The target is a NUDIX family hydrolase, possibly just one domain of it: MELWDLYNADGIKTGNVIKRGNSIEDGYYHLAVEVWILNSNSQILIQKRSKSKKTLPNMWGMTTGCIVSGEESLEGAIREAKEEIGIDITKDEMKIFRSMTHEDTLWDVYLVKKEYDISKAILQEEEVSDIKWVSTDEIRQLLKEGLFFEYPEIYELLSEIDNNKLNI

The starting antibody Fv, numbered sequentially along each chain: VH: EVQLQQSGAELVRAGSSVKMSCKASGYNITDDDMNWVKQRPGQGLEWIGYIDPEDGSTKYNEKFKGKTTLTVDKSSSTAYMQLRSLTSEDSAVYFCARKIYDFTTSFFAYWGQGTTLTVSS VL: DIQMTQTTSSLSASLGDRVTISCRASQDIGHKLNWYQQKPDGTVSLLIYYASNLESGVPSRFSGSGSGTDYSLTISNLEQEDIATYFCQQGRRNSTTFGGGTKLEIK

Computed backbone of the complex, before any changes:
């Protein structure tokens, strides 16, 4: 049983706990994270959902996950990246890009500048079937083809990467 | 392969009780809530409630509180629904359905074949 | 509880037609709208989740759209196998509710 802490709109834990997948009442939120990993060539590490996933099989996207009860945002972002694609990221490597709200979910979007040898990656095979380094233009092409998940912030973030406006 | 196999059709007298089953295979029954849905002849779908097979906790549609009891036997991977004080209004097909939460949403991903209940006077 | 309304209970169309089935929620459900198909033999299956995502194995002629309180299911090239009753369902509350259903027939 996976449990989530509930937060208010300001991102403060309320002390209430809810079971994953239960409805969240108005004014309450659970927390999720999104991790963007960039290498020194301005390429982005993307991952492909396994064909066995019930939702969005074979869809490309970023490392994402829900923060479990008792866990903090940064801690959970590190955990999700390790679990899904085997990458070890330190707290000092993680930079917050944006905190935002979408429906019943608070999102913390992290940026990481880090090299990773994908030939040695250990993937959580029931979740992730592939990873690759791609340019921002390759992501735009996947979006056009409907093969990459269309995150609300995606075009703004891709533009910031292209214009070298990120402080990482 | 995920399957939900429901027990066979029932013909019962008004005023009695009935207990029907939903056997889960191809996954661990404790992974997700088991939901129950009613459909009267020629009518739509009506949610009855769910049980969390891990701890046995339940939630019922208010309309079915007092009428319905949901239980689970983890060792046999079987969920049960009992209906009491049967009337002709309880004549319906009853479905079990596994609720999946994935990618910020939930839905009834897998359905049993349904159990037809006929209540006679 | 959130009421789900499908005002059209029965719909007749010809093979090859484009068919749209509407669903309205009594309040904003934030895209947490699912569509189910019930075949004439009584079998129920998931078609669409989160308003617009097709379940694996569902033909691409099916599509879903909408937001807030208003949602629709479209079949772009009606085939014989699409004879069924279609139900919307809100996943916004644990106390979930279904629309009344829209029975699709071939004329």
């Amino acid at each position: 049983m996976e449990l989530w802490d509930l937060y208010n709109a300001d991102g403060i834990k309320t002390g209430n706990v809810i079971k994953r997948g239960n409805s969240i009442e108005d004014g309450y939120y659970h927390l999720a994270v999104e991790v963007w990993i960039l290498n020194s060539n301005s390429q982005i590490l993307i991952q492909k959902r396994s064909k066995s996933k019930k939702t969005l099989p074979n869809m490309w996207g970023m490392t994402t996950g829900c923060i479990v009860s008792g866990e903090e945002s940064l801690e959970g972002a590190i955990r999700e990246a390790k679990e899904e694609i085997g990458i070890d990221i330190t707290k000092d490597e993680m930079k917050i890009f944006r905190s935002m709200t979408h429906e019943d979910t608070l999102w913390d979007v992290y940026l990481v500048k880090k090299e990773y040898d994908i030939s040695k990656a250990i993937l959580q095979e029931e979740e992730v079937s592939d990873i690759k380094w791609v340019s921002t233009d390759e992501i735009r092409q996947l979006l056009k083809e409907g093969l990459f998940f269309e995150y609300p912030e995606i075009y703004e973030l891709l533009s910031e990467i292209d214009n070298n406006k990120l402080n990482i | 392969e995920v399957q939900l196999q429901q027990s066979g059709a029932e013909l019962v007298r008004a005023g009695s009780s009935v207990k029907m089953s939903c056997k889960a295979s191809g996954y661990n029954i404790t992974d997700d809530d088991m939901n129950w849905v009613k459909q009267r002849p020629g009518q739509g779908l009506e949610w009855i409630g769910y049980i969390d097979p891990e701890d046995g906790s339940t939630k019922y549609n208010e309309k079915f509180k007092g009428k319905t009891t949901l239980t689970v036997d983890k060792s046999s991977s079987t969920a049960y629904m009992q209906l009491r004080s049967l009337t002709s209004e309880d004549s319906a097909v009853y479905f079990c359905a596994r609720k999946i939460y994935d990618f910020t949403t939930s839905f009834f991903a897998y359905w049993g074949q349904g159990t037809t209940l006929t209540v006679s006077s | 509880d959130i009421q789900m309304t499908q005002t059209t209970s029965s719909l007749s169309a010809s093979l090859g037609d484009r068919v749209t089935i509407s669903c309205r929620a009594s309040q904003d459900i934030g895209h947490k709208l699912n569509w189910y198909q019930q075949k004439p033999d009584g079998t129920v299956s998931l078609l669409i989740y989160y308003a617009s995502n097709l379940e694996s194995g569902v033909p691409s002629r099916f599509s879903g759209s909408g937001s807030g309180t208003d949602y629709s299911l479209t079949i772009s090239n009606l085939e014989q196998e699409d004879i069924a009753t279609y139900f919307c369902q809100q996943g916004r509350r644990n106390s979930t509710t279904f629309g009344g259903g829209t029975k699709l027939e071939i004329k």

All structures and binding outcomes here are computer predictions, not measurements.

Would H:Y101A/L:G30Y be a stronger or a weaker candidate for binding? (H: and L: mark the binder's heavy and light chains; unprefixed residues are the target's.)

Result: Stronger, by prediction, and it becomes the incumbent. In CDR-H3, alanine gives up the tyrosine's packing on W4, R20 and G21. In CDR-L1, a glycine that only grazes E103 becomes a tyrosine lying against target H102 and E103. The new ring may outweigh the lost one, but the pose also shifts, so neither replacement can claim the credit.

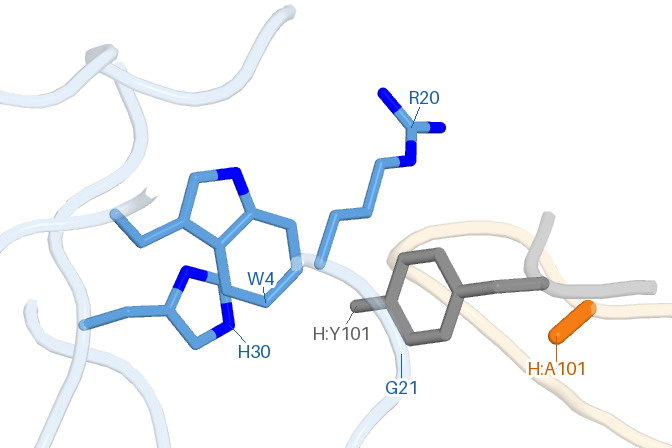
H:Y101A beside target W4, R20, G21 and H30, with the old side chain gray, the new one orange and target residues blue. Here and below, any dashes link polar atoms that lie close in one sampled model; the text counts only contacts that most of the models share.

Does H:E54K/L:N94L favour binding or disfavour it?

Result: It strongly disfavours predicted binding, and the incumbent stays. H:E54 in CDR-H2 forms a salt bridge with K19; lysine, probably repelled, finds no lasting contact. In CDR-L3, leucine cannot reproduce the asparagine's hydrogen bonds to the G21 and N22 backbone, and rests on S23 in a shifted pose.

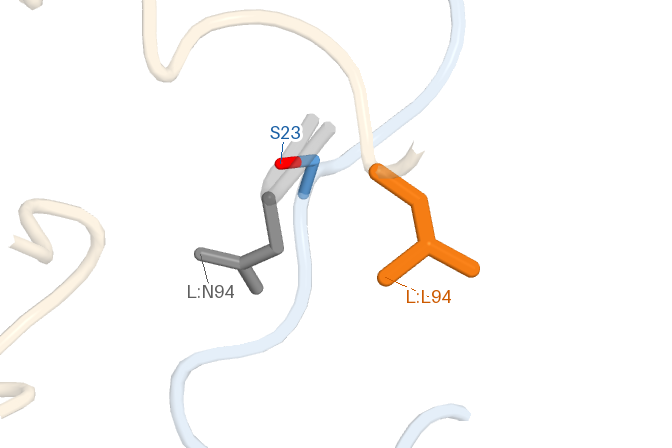
L:N94L near S23, with the old binder laid onto the new pose.

Does the binder bind better with L:K32R/L:R93L?

Result: No, it is predicted to bind worse and is dropped. L:R93 forms a salt bridge with D26 and hydrogen bonds to the backbone of I24, E25, Y28 and E103. Leucine keeps contact only with E103. Arginine at L:32 preserves the charge, yet trades the E103 salt bridge for contacts with F149 and E150 as the binder moves.

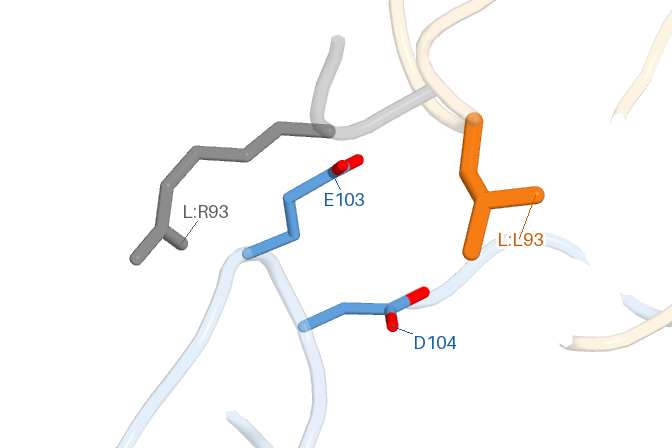
L:R93L near E103 and D104, with the old binder laid onto the new pose.

Does H:I100L/H:D102S cost anything in binding?

Result: Yes, the predicted loss is large, so the incumbent stands. H:I100 packs on K54, while H:D102 pairs with R49 and hydrogen bonds to T55. The mutant cannot be placed reliably, leaving its contacts unknown. Removing an acid from this basic patch is a plausible cause, though leucine's different branching may also matter.

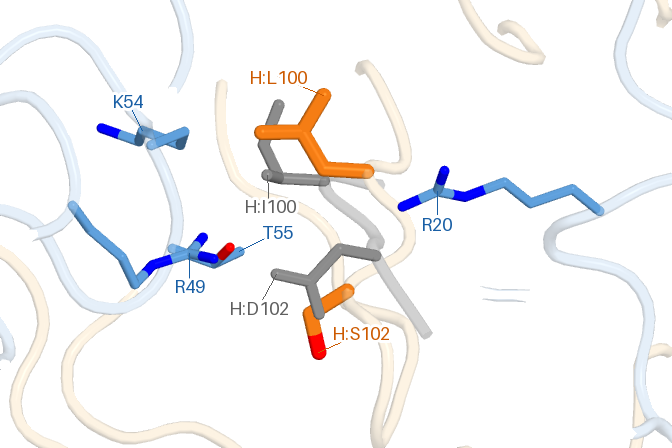
H:I100L and H:D102S with R20, R49, K54 and T55.

How does H:D32S/H:D52P rate for affinity: positive, negative or null?

Result: Negative, the prediction says, and it is set aside. Each replacement removes a salt bridge, H:D32's with K54 and H:D52's with K19. Serine merely brushes G21 and N22, and proline makes no steady contact. H:D31 picks up K19 in the altered pose, apparently without making up the difference.

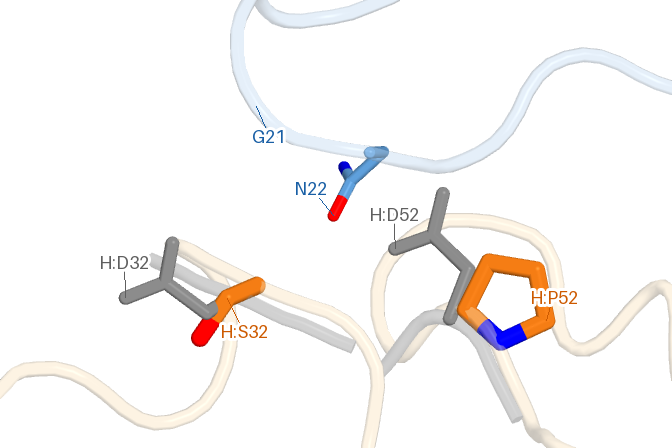
H:D32S and H:D52P near G21 and N22, with the old binder laid onto the new pose.

Would L:R92S/L:R93D make a stronger or a weaker candidate?

Result: Far weaker, as modelled; the incumbent remains. Both arginines form salt bridges with D26 and touch E103. Serine and aspartate remove that charge pairing and are too short to copy L:R93's reach to the target backbone. No dependable pose emerges, consistent with this acidic surface needing positive partners.

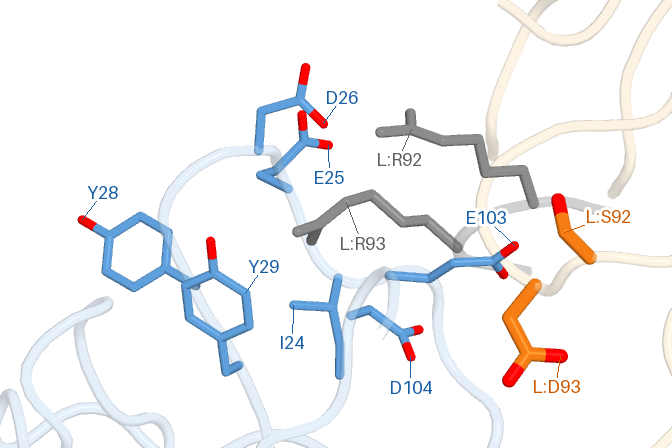
L:R92S and L:R93D with I24, E25, D26, Y28, Y29, E103 and D104.

Is binding favoured or disfavoured by H:D52Y/L:G91W?

Result: Heavily disfavoured in the prediction, so neither replacement is kept. Tyrosine cannot supply H:D52's salt bridge to K19. Tryptophan puts great bulk where L:G91 barely reaches E103, and might crowd CDR-L3. With the mutant's placement uncertain, both explanations remain inferences.

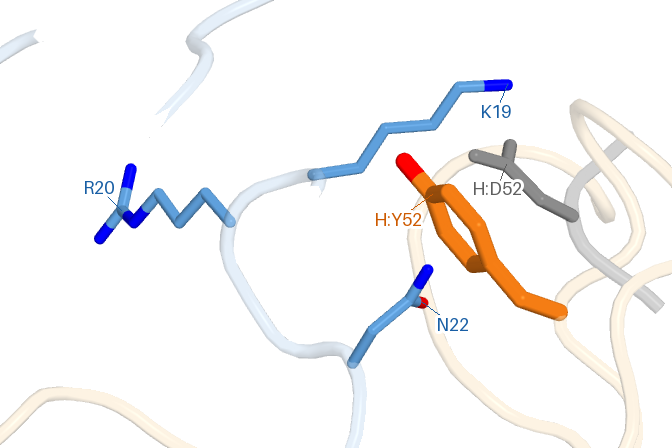
H:D52Y with K19, R20 and N22.

Does H:F103Y/L:N94L make for better binding?

Result: No, predicted binding is much worse, and the incumbent holds. H:F103 sits against W4, G65, C66 and W107; tyrosine loses W4, and its hydroxyl may suit this largely nonpolar pocket poorly. Leucine again forfeits L:N94's backbone-directed hydrogen bonds as the pose shifts. Its presence in both poor mutants makes L:N94L suspect, without isolating it.

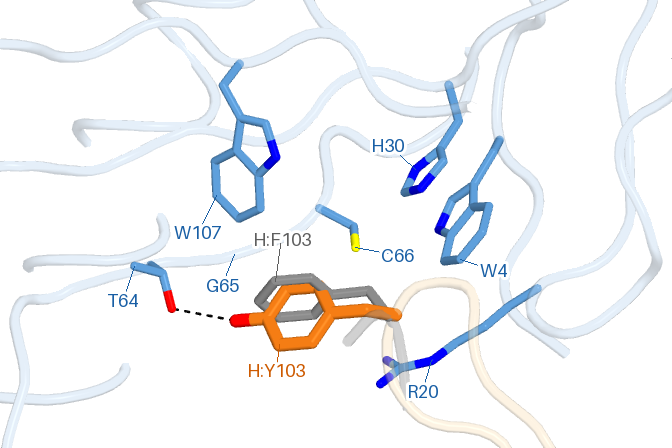
H:F103Y with target W4, R20, H30, T64, G65, C66 and W107.

Is there a binding cost to H:Y50L/L:R92D?

Result: Yes, a steep predicted cost, and the mutant is discarded. Leucine replaces the CDR-H2 ring that packs on N22. Aspartate turns L:R92's attraction to D26 into likely repulsion, with the acidic E103 also nearby. The model settles on no convincing arrangement.

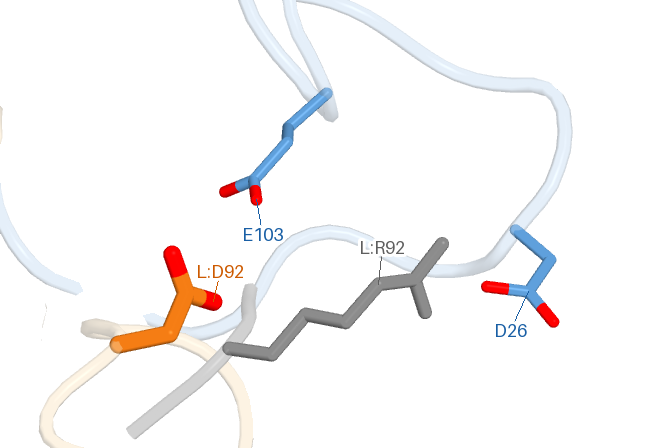
L:R92D with D26 and E103.

Is H:F103L/L:G91R positive, negative or null for affinity?

Result: Null, most likely: predicted binding is about the same, and the incumbent stays. Leucine keeps the phenylalanine's packing on C66 and W107, exchanging W4 and G65 for A32. This suggests the pocket does not require a ring. Where L:G91 skims E103, arginine finds no steady partner despite its complementary charge.

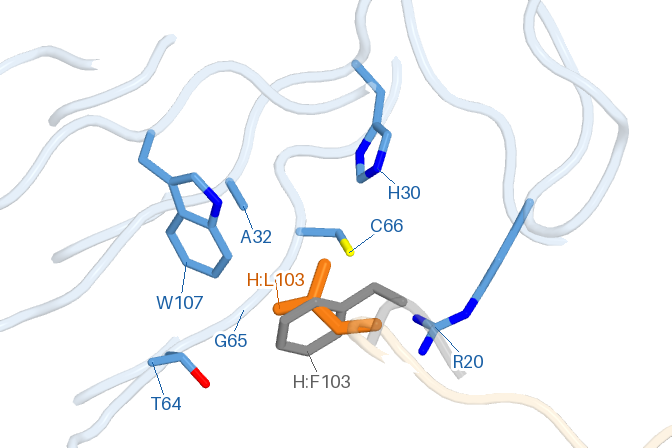
H:F103L with target R20, H30, A32, T64, G65, C66 and W107.

Would H:F103M/H:T104F be a stronger or a weaker binder?

Result: Stronger, the model suggests, making it the new incumbent. Flexible methionine keeps G65, C66 and W107, losing W4 but adding T64. At H:104, threonine touches F149, whereas phenylalanine packs on both F149 and Y151. Broader hydrophobic contact may explain the gain, although H:K59 also acquires a salt bridge to E25.

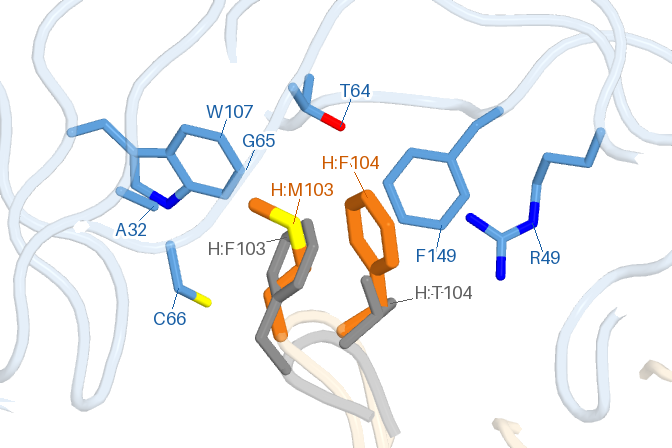
H:F103M and H:T104F with A32, R49, T64, G65, C66, W107 and F149.

Does H:D33E/L:R92E work for or against binding?

Result: Strongly against predicted binding; it is not adopted. H:D33 hardly touches G21 and N22, and the longer glutamate gains hydrogen bonds to S23. At L:92, however, glutamate loses the D26 salt bridge and sits beside the like-charged E103. That conflict fits the poor showing of the earlier mutants lacking L:R92.

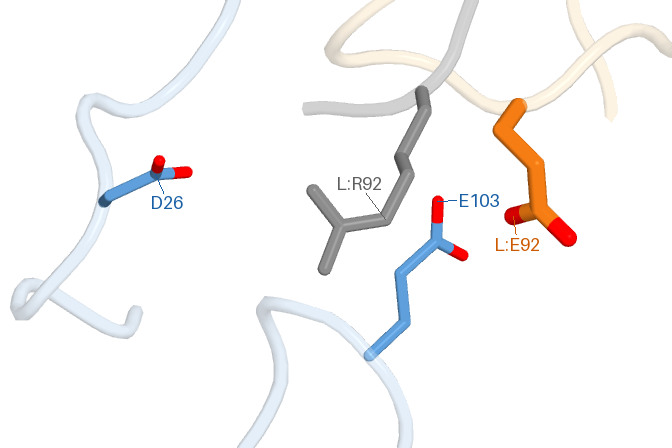
L:R92E with D26 and E103.

Is the target bound better with H:D52E/L:K32M?

Result: No, far worse by prediction, leaving the incumbent in place. Methionine cannot maintain L:K32's salt bridges with E103 and D104. Glutamate retains H:D52's charge, but its extra length may fit K19 less well. The modelled complex is too uncertain to distinguish these effects.

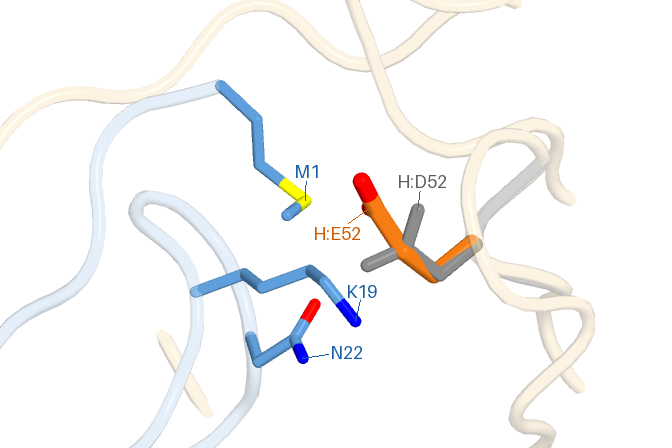
H:D52E with M1, K19 and N22, the mutant laid onto the earlier design's pose.

Does H:A101F/H:F107Y cost any binding?

Result: No, it gains predicted binding and takes over as incumbent. H:A101 offers only a backbone hydrogen bond to R20; phenylalanine restores the packing on W4, R20 and G21 seen with the original tyrosine. H:Y107 keeps phenylalanine's packing on T55 and adds a hydrogen bond to it. Either or both could help.

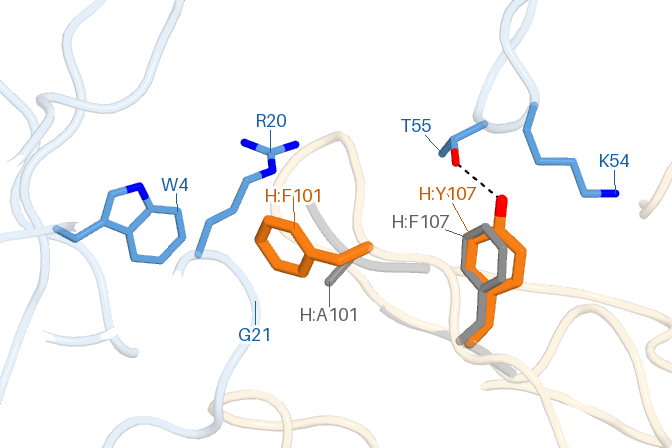
H:A101F and H:F107Y with W4, R20, G21, K54 and T55.

How does H:Y107R/L:Y49F rate for affinity: positive, negative or null?

Result: Sharply negative, as computed, so the incumbent is retained. Arginine hydrogen bonds to T55 and the K54 backbone, but loses the ring's packing and brings positive charge to a basic loop. At framework position L:49, phenylalanine still packs on T55 and L56 but lacks the hydroxyl that bonds to the L56 backbone. The L:E55 salt bridge to K54 also disappears.

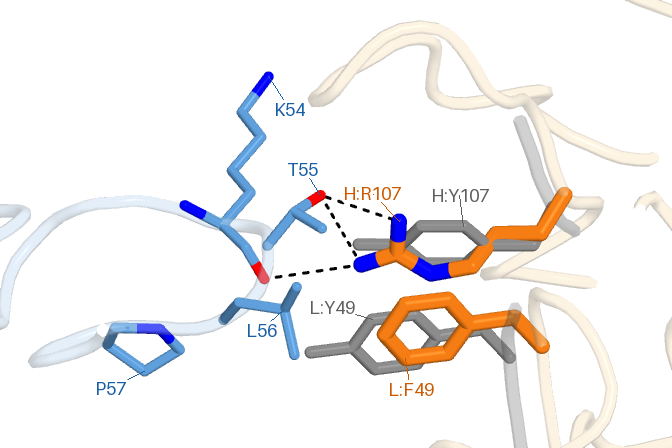
H:Y107R and L:Y49F with K54, T55, L56 and P57.

Would H:F101Q/H:D102T be a stronger or a weaker candidate?

Result: Much weaker, according to the prediction, and it is rejected. Glutamine removes the ring lying on W4, R20 and G21, while threonine cannot replace H:D102's salt bridges with R20, R49 and K53. No trustworthy pose results. Since an earlier incumbent manages with alanine at H:101, the lost acid is the likelier cause.

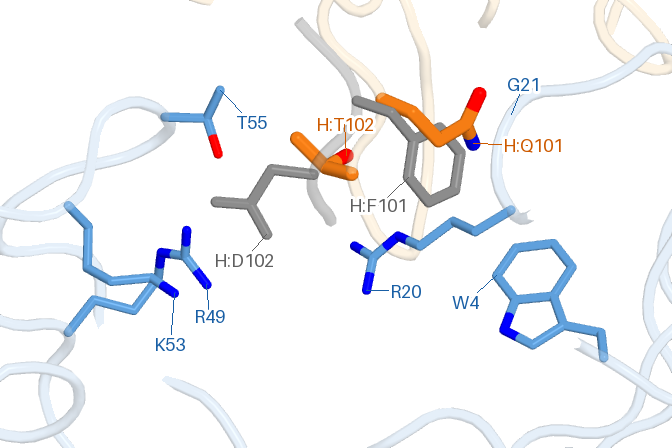
H:F101Q and H:D102T with W4, R20, G21, R49, K53 and T55.

The best design carries H:Y101F/H:F103M/H:T104F/H:F107Y/L:G30Y and is predicted to bind far better than the start, with a confidently modelled interface. Its sequence is: VH: EVQLQQSGAELVRAGSSVKMSCKASGYNITDDDMNWVKQRPGQGLEWIGYIDPEDGSTKYNEKFKGKTTLTVDKSSSTAYMQLRSLTSEDSAVYFCARKIFDMFTSYFAYWGQGTTLTVSS VL: DIQMTQTTSSLSASLGDRVTISCRASQDIYHKLNWYQQKPDGTVSLLIYYASNLESGVPSRFSGSGSGTDYSLTISNLEQEDIATYFCQQGRRNSTTFGGGTKLEIK

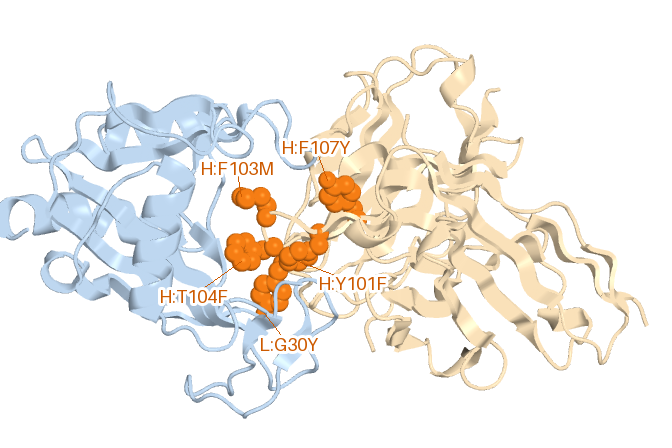
The whole final complex, with the target pale blue, the binder pale orange and side chains differing from the start as orange spheres.

What does this target want? Because replacements come in pairs, individual preferences are inferred, but the predictions favour matched charges around a hydrophobic CDR-H3. Keep aspartate at H:102 for R20, R49 and K53, and the acids H:D52 and H:E54 for K19. Keep L:K32, L:R92 and L:R93 facing the acidic D26 and E103, with L:N94 bonding to the G21 backbone.

For packing, they favour nonpolar side chains at H:103 and H:104. In the final model these have roughly exchanged places, with H:F104 against target H30, A32, C66 and W107, and H:M103 against R49, T55, L56 and F149. Rings suit H:101, over W4, R20 and G21, and L:30, over target H102 and E103. Tyrosines at H:107 and L:49 combine packing with hydrogen bonds along T55 and L56.

The predictions argue against acids at L:92 or L:93, positive charge at H:54 or H:107, and neutralising H:D102. Even replacements that preserve charge deserve caution at H:52 and L:32.